# Side-chain swaps in a nanobody against a PilZ domain-containing protein

Target, a bacterial PilZ domain-containing protein: MVETRNAPRVRTAMPAHIERAGKKITCMIRDISTSGAALQFFDGTDRIPASFDLIIPEHGLKLSCRVAWRAPFRMGVMFL

Starting nanobody: QVQLQESGGGLVQPGGSLRLSCAASGFTFSSYVMSWVRQAPEKGLEWVSTISSSGSYTYYKDSVKGRFTVSRDNAKNTLYLQMNSLKPEDAAQYYCARISPDQDIGSLGIFDLRGQGTQVTVSS

This is the structural model for those sequences.
Amino acid sequence: MVETRNAPRVRTAMPAHIERAGKKITCMIRDISTSGAALQFFDGTDRIPASFDLIIPEHGLKLSCRVAWRAPFRMGVMFL
Amino acid sequence: QVQLQESGGGLVQPGGSLRLSCAASGFTFSSYVMSWVRQAPEKGLEWVSTISSSGSYTYYKDSVKGRFTVSRDNAKNTLYLQMNSLKPEDAAQYYCARISPDQDIGSLGIFDLRGQGTQVTVSS
């Protein structure tokens, strides 16, 4: 019938990266839903742009993201 | 009973090679993303490399890319780091570390377990 509007967040420990200026910036996806994800970085978030493509090689996915919130080593993103 | 044990460190000349091993026991090794981290004297813990649970995807700090290779043998519960073209700045205590499956950050940041480490010394 009608599907509800919320998708649950799934906890995970899945490696991912952002490609920027020929470099990979490695992160871990800590939870994910159809609308967004929580990411954790090894080197900090201060130079990560407000919009980027998140690449998840194990699933062959490339997801356009906008930063929703930013902490020193973690961020939340919304998928576009 | 859950533990990681590193080995294979030693003294090497610049340009030399070492192969580190990390034996895992007491947990389902093949279910975990694993990393190598290192710590030099008077410095904080530095991330070096990460490998997916299957071993199919590898990630490296820029300064070691092309010189270091992380791999794993899930049948032997062992993580490896092949280090080539070693430089004095690579000298450190090297640890293998398990990525936490939970969002809570343990005392080791993103990692919830590490071994005692193995020392890599590069003579200048």

Numbering runs sequentially along each chain, without an antibody scheme. The site combines a largely nonpolar patch (target P15, T26, M28 and F42) with charged residues, including target R11, R30, E58 and R74. Binder V33, W47, Y59, I99, I110 and F111 initially cover the patch, while CDR3 also reaches target R30 and R74.

All structures and outcomes here come from computation rather than measurement. Each round makes swaps in the incumbent, the best binder so far, and is judged against it.

## Round 1: D102R, Q103D

Which direction does binding move with D102R and Q103D?

Prediction: Upward, making this the incumbent. In CDR3, D103 replaces a hydrogen bond to target R74 with a salt bridge, while R102 keeps the backbone hydrogen bond to target R30. Binder D62 loses its salt bridge to target K23. The new charge pairing may help, but neither swap is tested alone.

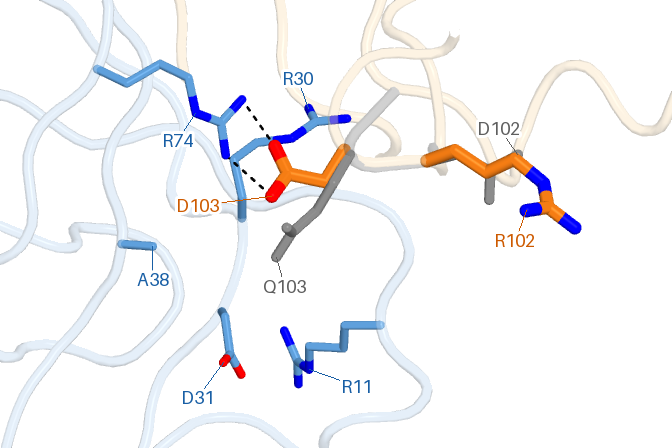
D102R and Q103D near target R30 and R74, with old side chains gray, new ones orange and target residues blue. Each close-up shows one of several predicted models, with close polar atoms joined by dashes; the description keeps to bonds found in a majority of the models.

## Round 2: S35V, G109H

Do S35V and G109H improve, impair or maintain binding?

Prediction: They likely impair it severely. S35 in CDR1 grazes target F42, and G109 in CDR3 grazes target Q40. The variant cannot be placed reliably, perhaps because bulkier side chains crowd these spots.

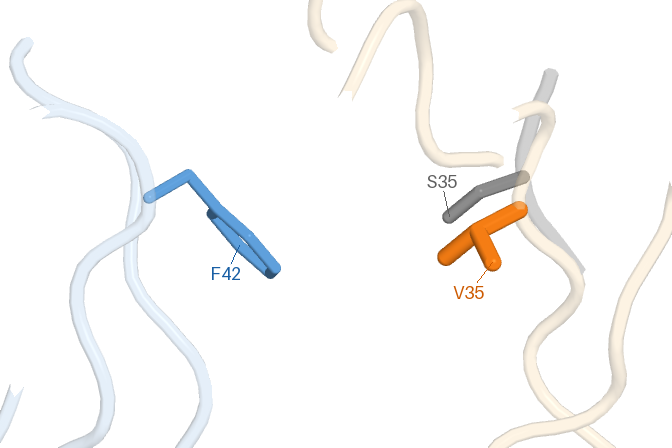
S35V beside target F42.

## Round 3: S52K, I110D

Would dropping S52K with I110D from the panel mean missing a better binder?

Prediction: No, expected binding declines sharply, with no dependable pose. S52 in CDR2 only brushes target P15 and E58, but I110 rests against target M28, Q40 and F42, where burying a charge is probably costly.

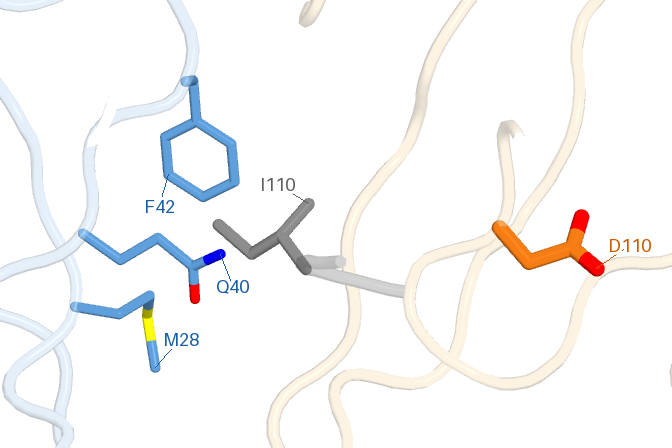
I110D overlaid on the earlier pose, near target M28, Q40 and F42.

## Round 4: Y57N, Y59Q, P101H, D103Q

Which way does binding move with these swaps?

Prediction: Far downward, and the pose becomes uncertain. In CDR2, Y57 lies against target P57 and E58, hydrogen-bonding to the proline's backbone, while Y59 covers target P15 and T26. Amides probably replace those rings poorly. D103Q also removes the charge paired with target R74.

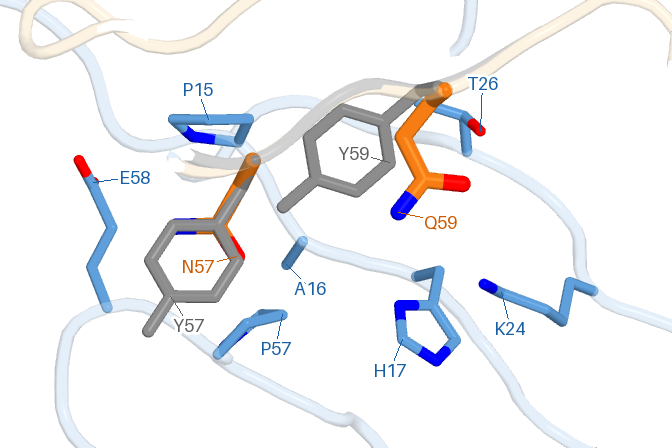
Y57N and Y59Q overlaid on the earlier pose, near target P15, T26 and P57.

## Round 5: R102D, I110F

Are R102D and I110F likely to improve, impair or maintain binding?

Prediction: They likely impair it greatly, leaving no trustworthy pose. R102 bonds to target R30 through its backbone, as aspartate does in the start. Suspicion therefore leans toward phenylalanine, which may fit poorly against target M28 and F42.

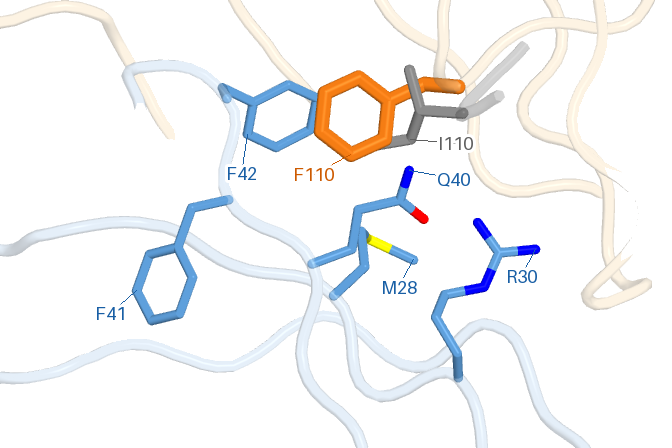
I110F near target M28, Q40 and F42.

## Round 6: V33W, I99A, D103M, I110Y

Would skipping this combination mean missing a better binder?

Prediction: No, modelled binding falls steeply and placement is unreliable. Binder V33, I99 and I110 surround target M28, so resizing them plausibly spoils the fit. Methionine also cannot keep the salt bridge to target R74.

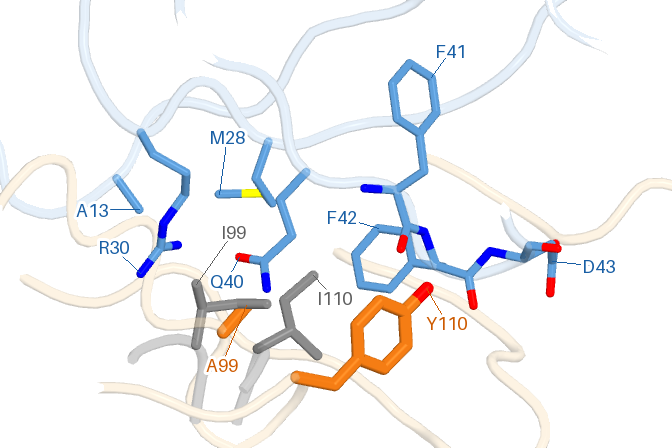
I99A and I110Y overlaid on the earlier pose, near target M28 and F42.

## Round 7: S31N, I99L, D103L, I110G

In which direction do these swaps take binding?

Prediction: Sharply downward, without a settled pose. Binder S31 has no lasting contact to lose. Likelier causes are reshaping I99 and removing the I110 side chain, both against target M28 and F42, or losing the acid facing target R74.

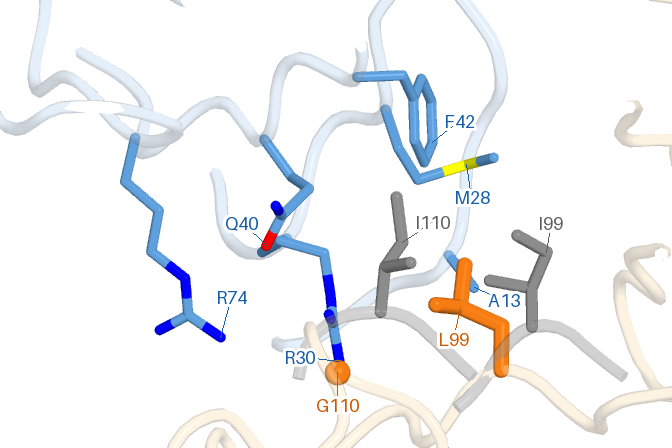
I99L and I110G near target M28, Q40 and F42.

## Round 8: T50F, S53N

Should T50F and S53N improve, impair or maintain binding?

Prediction: They likely impair it badly. In CDR2, T50 skims target F42 and S53 makes no consistent contact. A ring might crowd the packing around target F42, though no reliable pose confirms this.

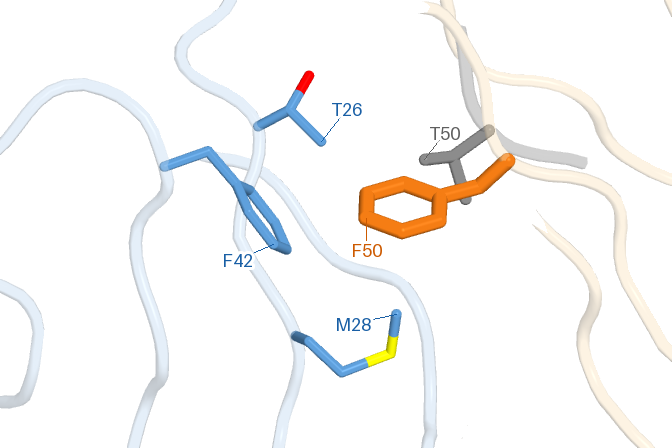
T50F near target T26, M28 and F42.

## Round 9: P101T, D103E

Would leaving out P101T with D103E mean missing a better binder?

Prediction: No, expected binding is about the same, so the incumbent stays. T101, like the proline, makes only glancing contact. E103 forms its salt bridge with target R11 instead of R74 but approaches target D31, whose like charge may offset any benefit.

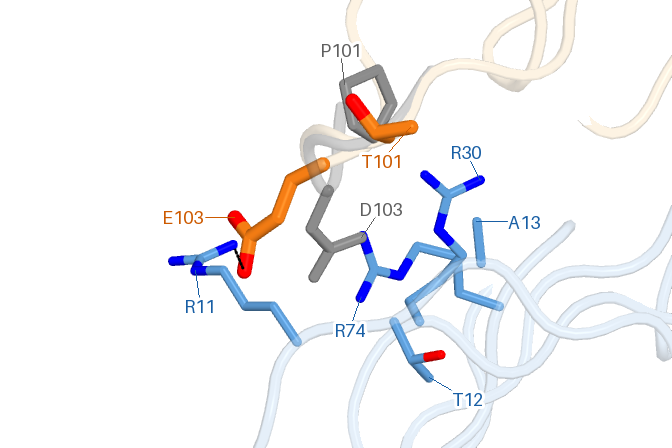
P101T and D103E near target R11, R30 and R74.

## Round 10: Y59W, D104I

Where does binding go with Y59W and D104I?

Prediction: Far downward, with the pose in doubt. Tryptophan may be too large for tyrosine's place on target P15 and T26. Binder D104 has no steady partner, so contacts cannot explain its part.

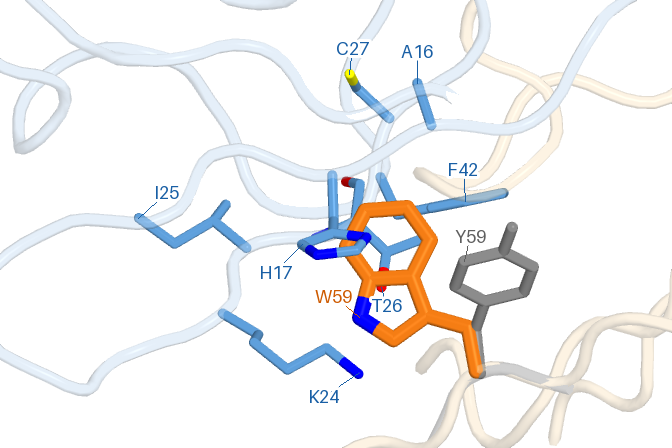
Y59W overlaid on the earlier pose, near target H17 and T26.

## Round 11: I99L, P101M, D103L, I110G

Does this set improve, impair or maintain binding?

Prediction: It likely impairs it heavily, and no clear pose emerges. I99L, D103L and I110G recur from round 7, again suggesting lost packing on target M28 and F42, lost pairing with target R74, or both.

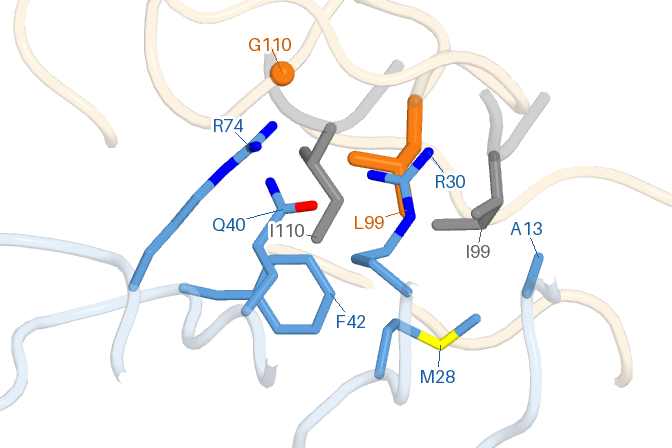
I99L and I110G beside target M28 and F42.

## Round 12: P101R, G106Y

Would dropping P101R with G106Y mean missing a better binder?

Prediction: Yes, it is expected to bind better and becomes the incumbent. In CDR3, R101 only grazes target A13 and R30, and Y106 finds no steady partner. Meanwhile, binder D103 leaves target R30 and R74 for a salt bridge with target R11. The loop may rearrange, but direct contacts do not explain the gain.

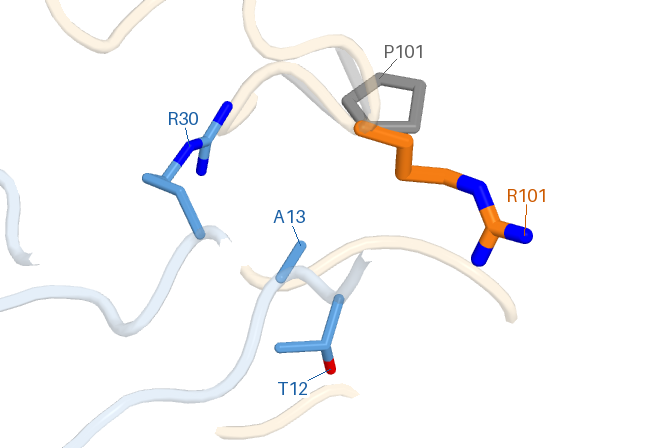
P101R near target T12, A13 and R30.

## Round 13: S52R, F111L

Which direction does binding move with S52R and F111L?

Prediction: Steeply downward, with no secure placement. Binder F111 leans on target F42, an aromatic pairing leucine cannot reproduce. Arginine may also be too bulky for serine's spot beside target P15 and E58.

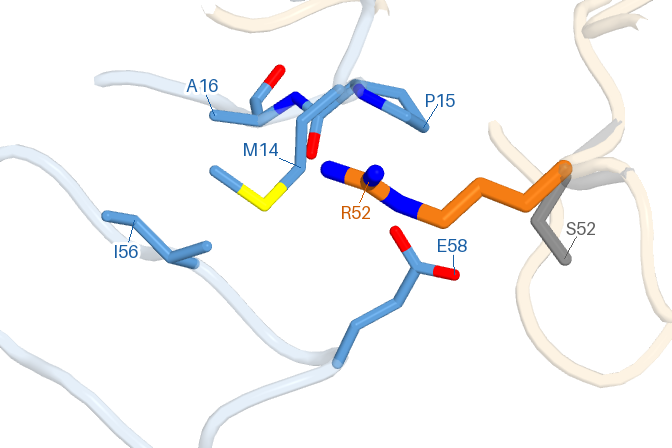
S52R overlaid on the earlier pose, near target P15 and E58.

## Round 14: I99L, S100T, D103L, I110S

Will these swaps improve, impair or maintain binding?

Prediction: They likely impair it severely, leaving the pose unresolved. Small, polar serine probably covers target M28 and F42 poorly, and L103 cannot form a salt bridge with target R11. The other swaps may disturb the binder backbone that bonds to target R30.

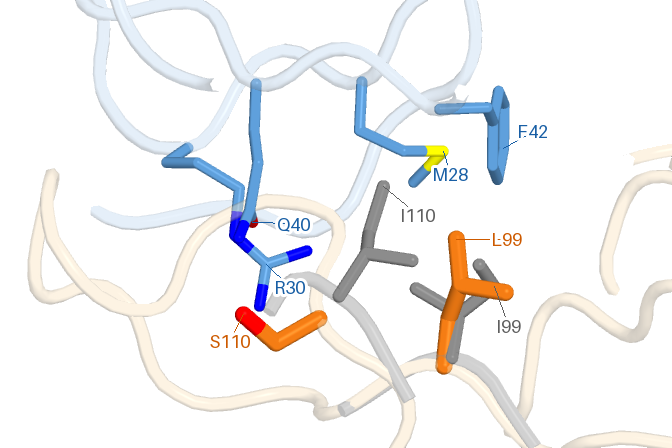
I99L and I110S overlaid on the earlier pose, near target M28 and F42.

## Round 15: Y57D, Y59T

Would omitting Y57D with Y59T mean missing a better binder?

Prediction: No, computed binding drops greatly, without a credible pose. The rings covering target P15, T26, P57 and E58 disappear, and the new aspartate may repel target E58.

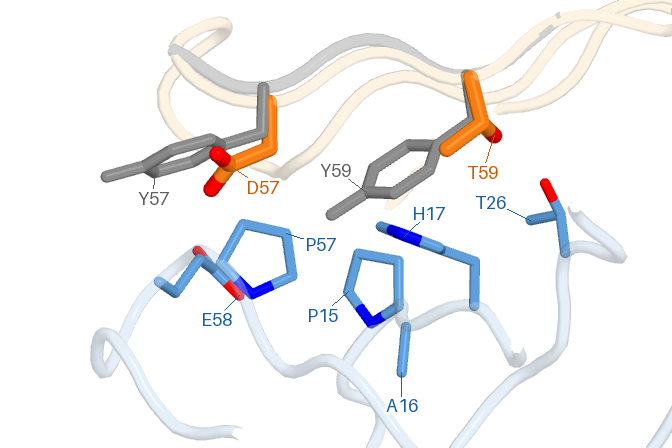
Y57D and Y59T overlaid on the earlier pose, near target P15, P57 and E58.

## Round 16: R102D, D103Q, I105Q, G109E

Which way do these CDR3 swaps move binding?

Prediction: Upward, giving a new incumbent. Q103 trades the salt bridge with target R11 for a backbone hydrogen bond, rests on target R30, and hydrogen-bonds to target R30 and R74. Binder D102, Q105 and E109 lightly touch target R11, R74 and Q40, respectively. A more acidic, polar loop may suit these arginines, though no swap earns individual credit.

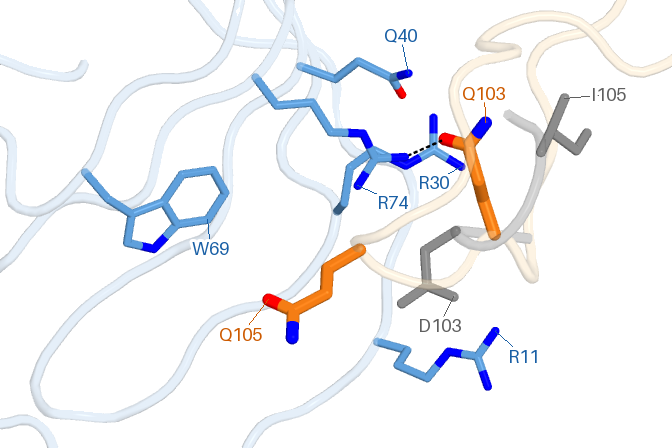
D103Q and I105Q near target R11, R30 and R74.

## Round 17: Q103D, I110L

Do Q103D and I110L improve, impair or maintain binding?

Prediction: They likely impair it. L110 retains contact with target Q40 and F42, and binder T50 now presses on target F42, but D103 loses the glutamine's whole network. That loss is a plausible cause. Since Q103D accompanies a gain in round 1, its effect may depend on the surrounding loop.

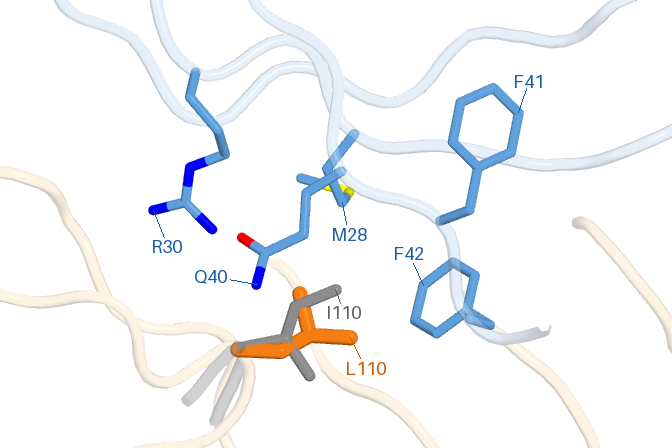
I110L near target Q40 and F42.

## Round 18: S100Y, D104W

Would passing over S100Y with D104W mean missing a better binder?

Prediction: No, expected binding is far weaker and the pose doubtful. Binder S100 makes a backbone hydrogen bond to target R30, while D104 skirts target R11 and R74. Large rings may distort this stretch, which also loses an acid near the arginines.

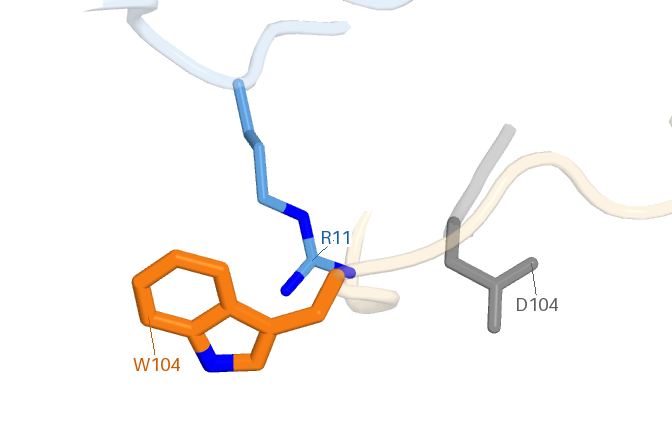
D104W overlaid on the earlier pose, near target R11.

## Round 19: S53G, Y57A, R101F, F111T

In which direction does this combination take binding?

Prediction: Far downward, with no reliable placement. Binder S53 and R101 make only marginal contacts, so the likelier causes are losing the Y57 ring against target P57 and E58 and the F111 ring against target F42.

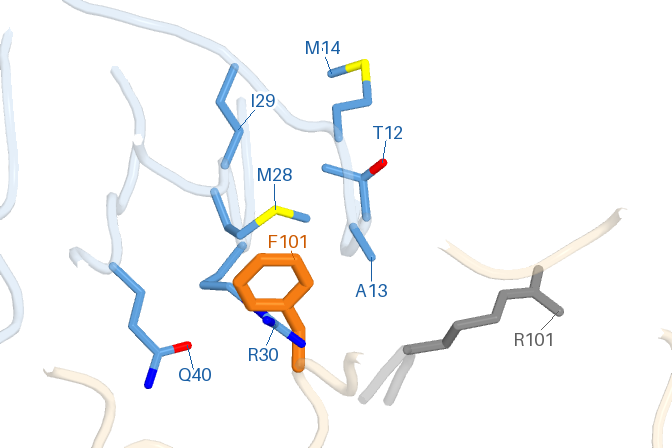
R101F overlaid on the earlier pose, near target A13 and R30.

## The overall best design

The incumbent from round 16 ranks highest: QVQLQESGGGLVQPGGSLRLSCAASGFTFSSYVMSWVRQAPEKGLEWVSTISSSGSYTYYKDSVKGRFTVSRDNAKNTLYLQMNSLKPEDAAQYYCARISRDQDQYSLEIFDLRGQGTQVTVSS

It carries P101R, I105Q, G106Y and G109E, with D102 and Q103 back as they began. Its predicted binding is far better than the start's, and its modelled interface is moderately confident.

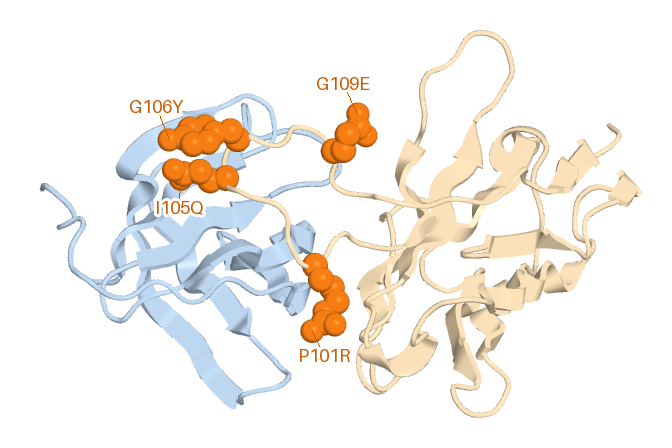
The final complex, with the target pale blue, the binder pale orange and side chains differing from the start as orange spheres.

## What this target wants

The predictions favor a closely fitted nonpolar core: binder V33 and I99 on target M28, I110 on target Q40 and F42, and aromatic W47 and F111 on target F42. They also favor tyrosines at binder positions 57 and 59, covering target P57, E58, P15 and T26.

Toward target R11, R30 and R74, they favor a polar CDR3. Binder position 103 suits glutamine or an acid depending on its neighbors, and in the best design S100 and S107 add backbone hydrogen bonds to target R30 and R74, respectively. Every predicted gain comes from swaps within binder positions 101 to 109.

The predictions argue against resizing or charging the core, removing its aromatic rings, making binder position 103 nonpolar, or adding bulk at binder positions 35, 50, 52, 100 and 104. Because the swaps come in groups, each single-position warning remains an inference.